# Side-chain changes in a minibinder directed at FliW

A phenylalanine in a loop of the target, the flagellar assembly factor FliW, marked one end of a largely hydrophobic site. In the starting model, a 78-residue minibinder gathered several side chains around this ring and laid its second helix across the adjoining surface. All structures and binding changes described here were predicted by computation, and none was observed in an experiment.

Target sequence: MEPLMATAAVAMKGRSEAREATARASRHLQVVRFGQTEGLDVANSDVVTFEQGLVGMEHLRQFTIVADQRLAPCAWLQSLEDPSLAFVVIAPTMIQPDYAAEIGGDDAYQLELEDPDDADIWSIVTIVGDPRLSTVNLLAPVIVNRKRGIGKQVILSDARYSLRHPLLSTGS

Starting binder sequence: EKIKFKDLSKIEDPKELEKALEEEVKKGAKEAKKIKKEFGDRPFYNQLISILFAFILLEKTGGKYNDESLYKLIDKFI

Predicted structure:
Amino acid sequence: MEPLMATAAVAMKGRSEAREATARASRHLQVVRFGQTEGLDVANSDVVTFEQGLVGMEHLRQFTIVADQRLAPCAWLQSLEDPSLAFVVIAPTMIQPDYAAEIGGDDAYQLELEDPDDADIWSIVTIVGDPRLSTVNLLAPVIVNRKRGIGKQVILSDARYSLRHPLLSTGS
Amino acid sequence: EKIKFKDLSKIEDPKELEKALEEEVKKGAKEAKKIKKEFGDRPFYNQLISILFAFILLEKTGGKYNDESLYKLIDKFI
Repeated sequence: MEPLMATAAVAMKGRSEAREATARASRHLQVVRFGQTEGLDVANSDVVTFEQGLVGMEHLRQFTIVADQRLAPCAWLQSLEDPSLAFVVIAPTMIQPDYAAEIGGDDAYQLELEDPDDADIWSIVTIVGDPRLSTVNLLAPVIVNRKRGIGKQVILSDARYSLRHPLLSTGS
Repeated sequence: EKIKFKDLSKIEDPKELEKALEEEVKKGAKEAKKIKKEFGDRPFYNQLISILFAFILLEKTGGKYNDESLYKLIDKFI
């Protein structure tokens, strides 16, 4: 889609922060981790609202990003509305150090981004039965305005980035 | 060259499950070592490879493992 690239797009190198699962309670969830149920306490200040949801799951709008040392350097993108649903995410600069998300003005407006440094950028990992075939979605990052608690999955128009970039790579 | 792990989710006897999981962990550790070398024994990739194998193996149990086994499994691959 060309129009977003033709506007005042914001190029973001991004940084990513995840909180550790802690007992800062405002609600308690029973979530699924590695096939088992475990408790998660979520403070209201840790909730990220995705007004348009995620691609393919537009009805799910409330998430939190949770650090888990069992998964480091990855984190969980946990749905609050479907506690059995979480995605594994990683900072895309850990995969491709020169990664920069160029988002259009409309996306930046919806994220309420005043400063590119306020954006956390995460890429969804797809784990499959052969680790060599696991991928990371560099084309459609999850962008979070941490100060505002607003998130959006943005489909980039940069041909350099793939929906199924190899998670393990020797040169790309 | 695809790596396949046995589906352990239908094993109901805990002792049988533990033995079967140990066999799959040995297979996974051997393959993880090969893949770590394939990608240059870089610490970042070694960590990712370990996490991927732990995730895959734990999912194969259908969630029928205890917390101590989870941490020990992750440690073996890291």

Each mutant was made from, and compared with, the best design up to that point, called the template.

## Helix 2 and the hydrophobic surface

Modeling suggested that, upon the F44I change, the binder gained affinity for the target. In helix 2, F44 had rested against target P73, I90, M94 and I95, whereas isoleucine reached only P73 and M94. Binder Q47 also lost its hydrogen bond to the backbone of target A72, while binder I35 gained contact with target P131. The smaller side chain may have let the binder settle differently, although the contacts alone did not explain the gain. This mutant became the template.

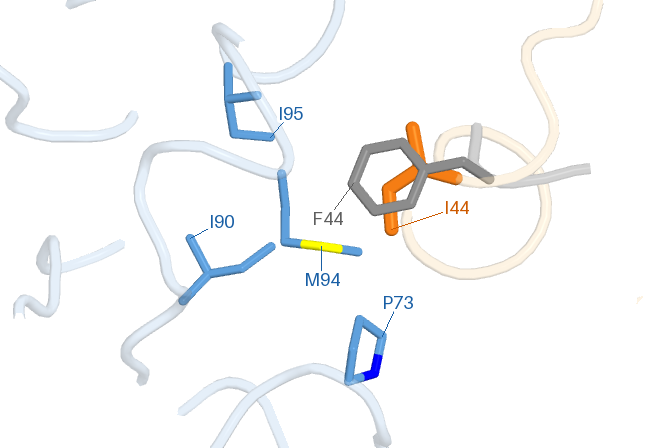
The F44I change beside target P73, I90, M94 and I95, with the old side chain in gray, the new one in orange and target residues in blue. The close-ups each come from a single predicted structure, whose polar contacts are dashed; the text goes by what most predictions agree on, which may be fewer bonds.

Introducing F55V was predicted to lower binding sharply. The helix 2 phenylalanine had touched target F34, W76 and I127, and valine no longer reached W76. Valine was probably too short to fill the space between the target's aromatic rings, and the change was discarded.

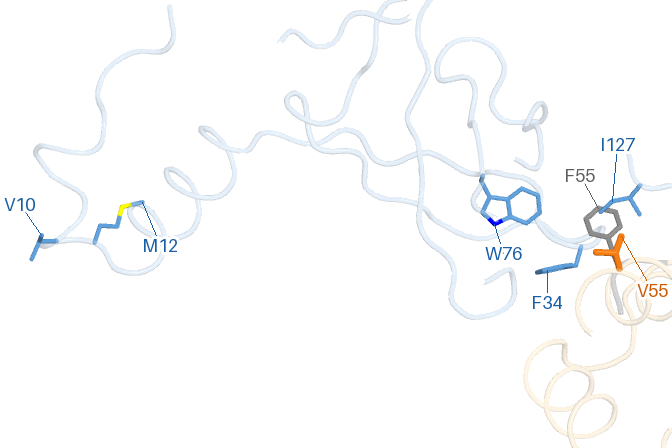
The F55V change with target V10, M12, F34, W76 and I127.

Following L48V and F53S, the modeled complex showed severely impaired binding. These helix 2 residues had contacted target L167 and P131, respectively, but the mutant could not be placed reliably on the target. Loss of hydrophobic surface was a plausible cause, though neither change could be blamed individually. The template stayed as it was.

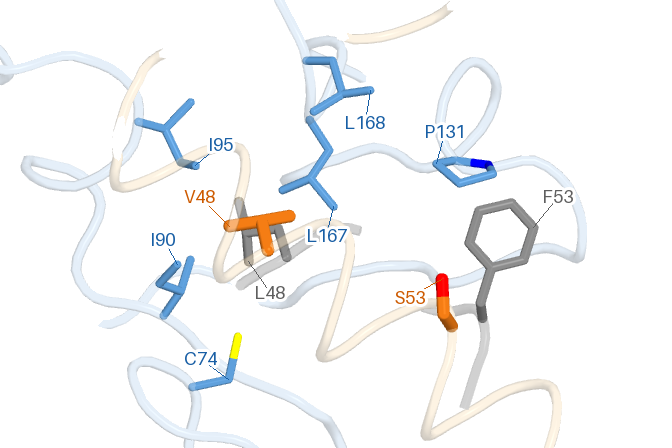
The L48V and F53S changes with target C74, I90, I95, P131, L167 and L168.

The interaction made by the F55I mutant lost predicted strength against the template. Like valine, isoleucine kept contact with target F34 and I127 but missed W76. Elsewhere, binder L52 lost target S134 and binder K2 gained target L133. The penalty was milder than with valine, consistent with a larger aliphatic group partly replacing the ring. F55 was retained.

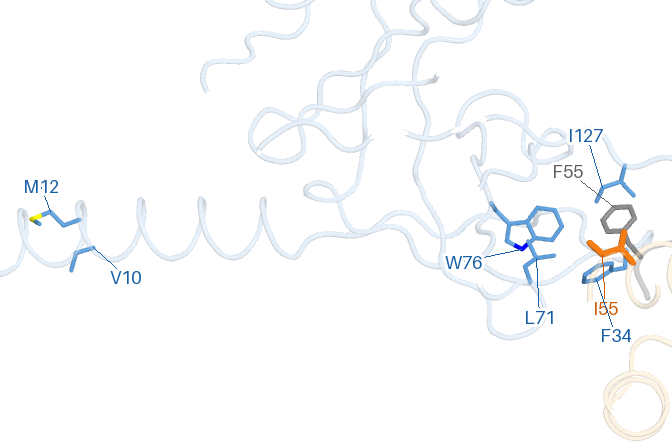
The F55I change among target residues including F34, L71, W76 and I127.

In mutant L58Y, computed binding to the target was diminished. Leucine in helix 2 had leaned on target F34. Tyrosine kept that contact, reached target G35 and formed a hydrogen bond to the F34 backbone, while the backbone of binder I3 bonded to target D130. These added contacts did not account for the decline, which might have reflected the cost of accommodating a bulkier, more polar group. The change was not kept.

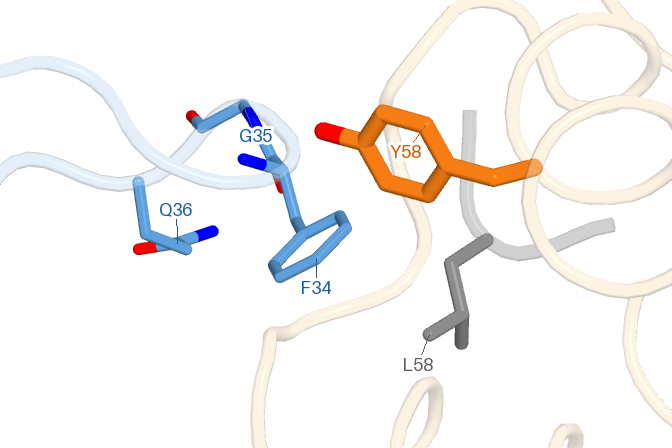
The L58Y change next to target F34, G35 and Q36.

Introduced together into helix 2, I44W and L52F were a major setback for predicted binding. Tryptophan added target I95 to the contacts with P73 and M94, and phenylalanine met the same target residues as leucine had: I127, P131, S134 and L167. However, binder E38 lost its salt bridge to target R132, and binder Y45 and I49 lost nonpolar contacts with target S169 and L168, respectively. The combined bulk may have shifted the binder away from these residues. Neither change was carried forward.

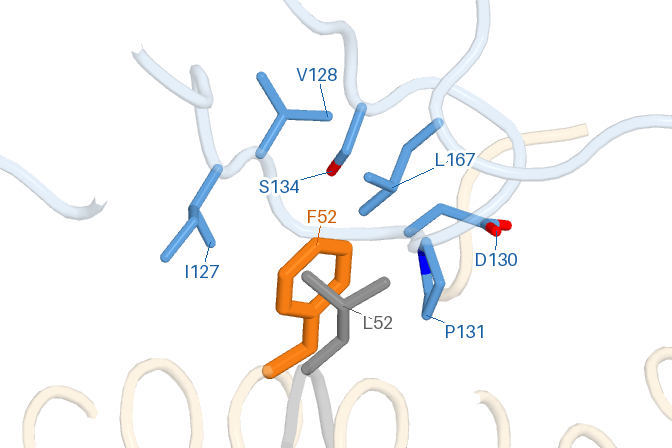
The L52F change with target I127, V128, D130, P131, S134 and L167.

## The loops and charged residues bordering the site

Modeling suggested that, with E38M and Y45V, the binder gained affinity. Methionine in helix 1 gave up the salt bridge to target R132 and found no stable partner. In helix 2, Y45 had contacted target L168 and S169 and bonded to the S169 backbone, whereas valine only grazed L168 and T170. Meanwhile, binder R42 formed a hydrogen bond to target T170, binder I44 also reached T170, and binder I3 met target R132. These new contacts may have outweighed the losses, but the contributions of the two changes could not be separated. Both entered the template.

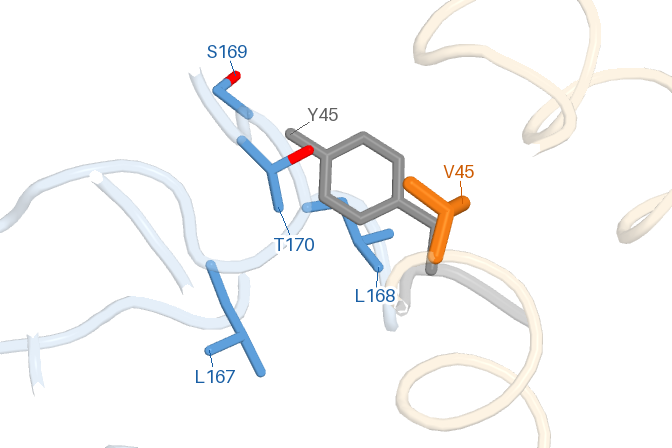
The Y45V change alongside target L167, L168, S169 and T170.

Introducing I56L and Y71T was predicted to lower binding substantially. Leucine in helix 2 preserved the contacts of I56 with target G129 and P131. In helix 3, Y71 had lain against target R70 and bonded to its backbone, and the shorter threonine did neither. Binder I3 also lost target D130 and R132, and binder R42 lost its bond to target T170. Removal of the tyrosine offered a likely explanation, although the altered shape at position 56 could also have mattered. The pair was discarded.

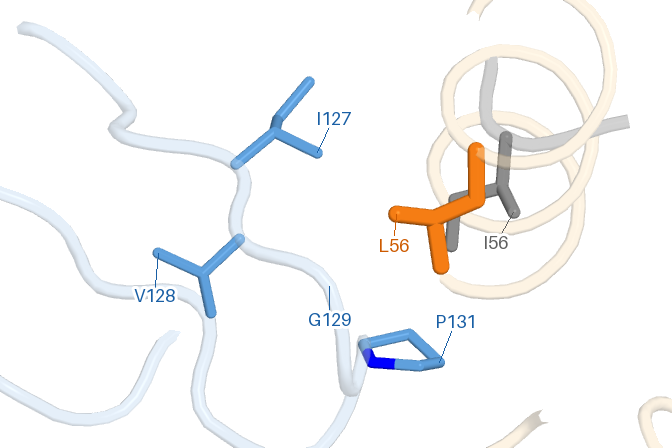
The I56L change near target I127, V128, G129 and P131.

Following D67E, the complex showed essentially unchanged predicted binding. Glutamate in helix 3 maintained the salt bridge that aspartate had made with target R70, and its longer chain added nonpolar contact with target F34 and R70. The extra reach brought no evident benefit, so the template kept D67.

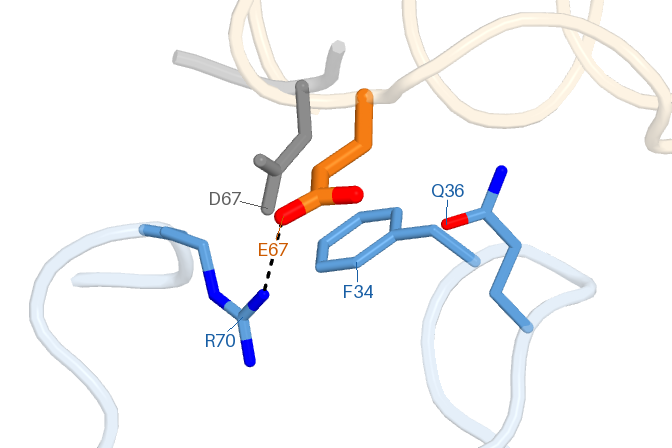
The D67E change with target F34, Q36 and R70.

The modeled interaction of the I3E mutant was far weaker than that of the template. Isoleucine in the binder's N-terminal loop had covered target D130, P131 and R132, whereas glutamate made no lasting contact. The backbone of binder E1 lost its hydrogen bond to target R132, and binder E31 and D67 came near the like charges of target D130 and E38, respectively. A carboxylate probably made a poor substitute for a hydrophobic anchor beside the acidic D130. I3 was retained.

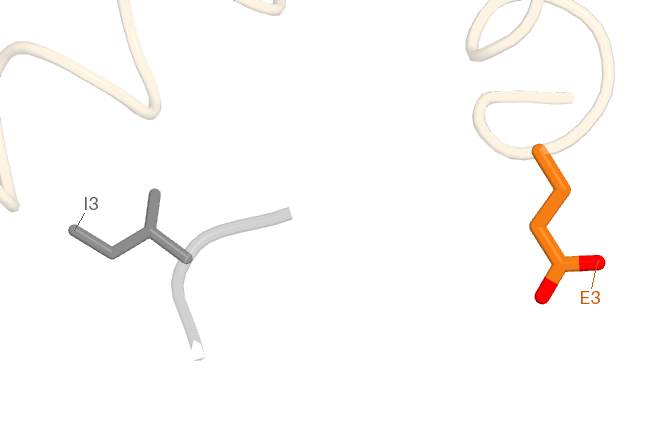
The I3E change, with the previous binder superimposed on the new pose and no target residue near enough to be drawn.

In the mutant combining I35E and R42Q, predicted binding was greatly diminished. I35 in helix 1 had rested on target P131 and R132, and R42 in the following loop had bonded to target T170. No reliable bound arrangement emerged for the mutant. Placing a charge at a nonpolar contact, shortening the hydrogen-bond donor, or both could have been responsible, and neither change was kept.

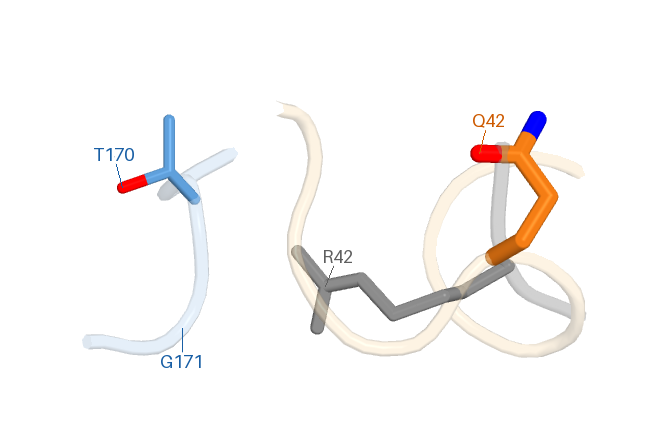
The R42Q change beside target T170 and G171.

## The aromatic patch and the target's C-terminal segment

Introduced into the template, F39A and F55Y were a setback for computed binding. F39 in helix 1 had lain against target L168 and S169, while alanine only brushed L168 and T170. Tyrosine at position 55 held target F34, W76 and I127 but lost L71 and V88, which phenylalanine reached in this template. A new salt bridge between binder E31 and target R132 was among gains that apparently did not compensate. Either the missing ring or the hydroxyl in a nonpolar pocket might have caused the decline. The template was unchanged.

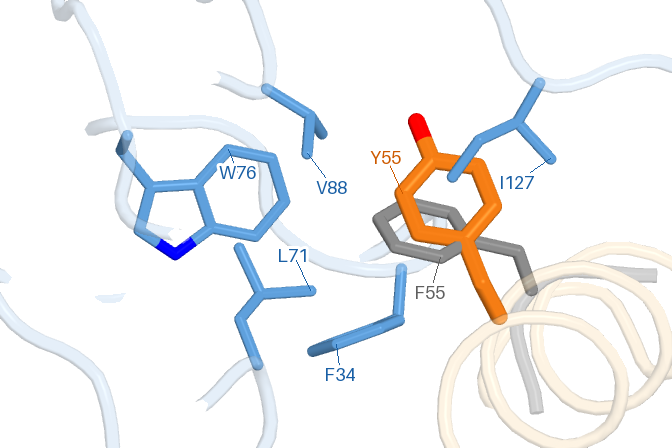
The F55Y change among target F34, L71, W76, V88 and I127.

Modeling suggested that, upon the D67P change, the binder gained affinity for FliW. Proline exchanged the salt bridge with target R70 for contacts with target F34 and Q36. Its compact ring may have fitted this loop well, and its rigid backbone may have suited the start of helix 3. Because glutamate had also reached F34 without benefit, that contact alone seemed insufficient to explain the gain. D67P joined the template.

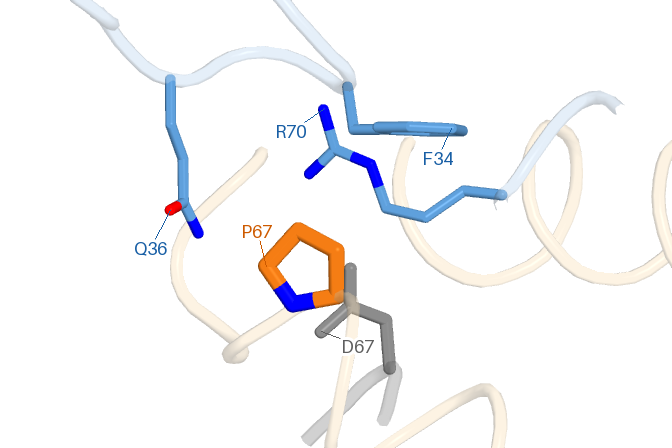
The D67P change with target F34, Q36 and R70.

Introducing V45D was predicted to lower binding markedly. Valine had made only glancing contact with target L168 and T170, and aspartate was similarly peripheral to L168 and S169. However, binder R42 and I44 both lost their hold on target T170, although binder F39 gained contact there. A charge beside the hydrophobic L168 may have unsettled this segment of the target. V45 was retained.

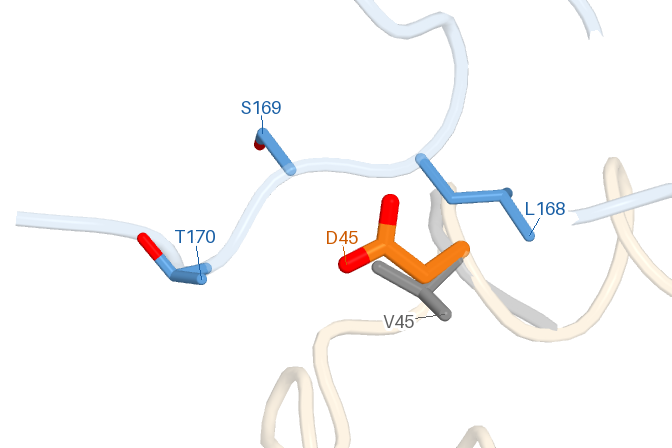
The V45D change near target L168, S169 and T170.

Following F39L and L58I, modeled binding remained about the same. Leucine preserved the contacts of F39 with target L168 and S169, and isoleucine preserved that of L58 with target F34. Binder R42 moved its hydrogen bond from target T170 to the S169 backbone, while binder I44 lost T170 and binder I35 gained target L168. Both positions appeared to tolerate these hydrophobic replacements, at least in combination, but the pair was not adopted.

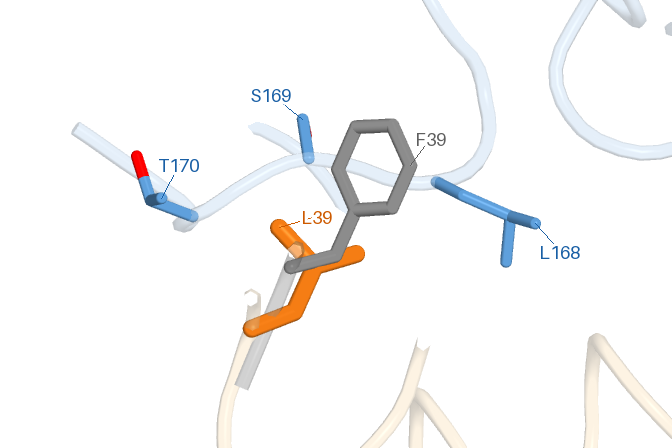
The F39L change beside target L168, S169 and T170.

## The interface as a whole

The best design carried E38M, F44I, Y45V and D67P. It had a confidently modeled interface and was predicted to bind far better than the starting binder.

Final binder sequence: EKIKFKDLSKIEDPKELEKALEEEVKKGAKEAKKIKKMFGDRPIVNQLISILFAFILLEKTGGKYNPESLYKLIDKFI

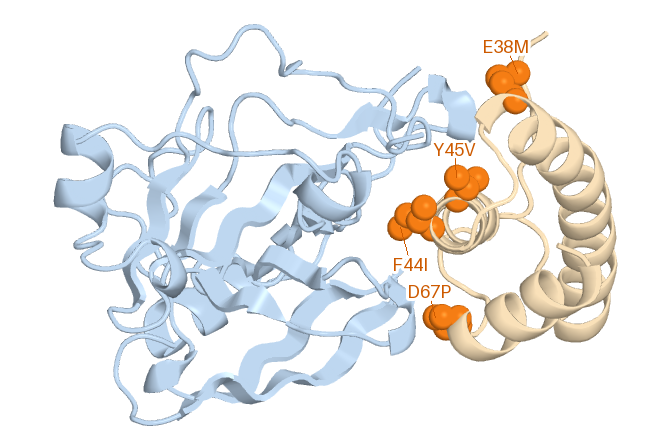
The final complex, with the target in pale blue, the binder in pale orange and side chains that differ from the start as orange spheres.

The predictions favored a hydrophobic face on helix 2, formed by binder L48, I51, L52, F53, F55 and I56. Position 55 was best served by phenylalanine, which spanned target F34, L71, W76, V88 and I127. Moderate size suited the flanks, with isoleucine preferred to phenylalanine at binder position 44 and leucine to tyrosine at 58. Around this core, the favored arrangement placed nonpolar I3 and I35 against target P131 and R132, and a sizeable hydrophobic residue at 39 and the donor R42 along target L168 to T170. In helix 3, it placed P67 beside target F34 and Y71 against target R70, although the support for positions 35, 39, 42 and 71 came only from paired changes.

The predictions disfavored acidic side chains at binder positions 3 and 45, smaller branched residues at 55, joint shortening of 48 and 53, and joint enlargement of 44 and 52. Overall, they favored well-fitted nonpolar side chains over retaining salt bridges at the rim or adding contacts through bulk alone.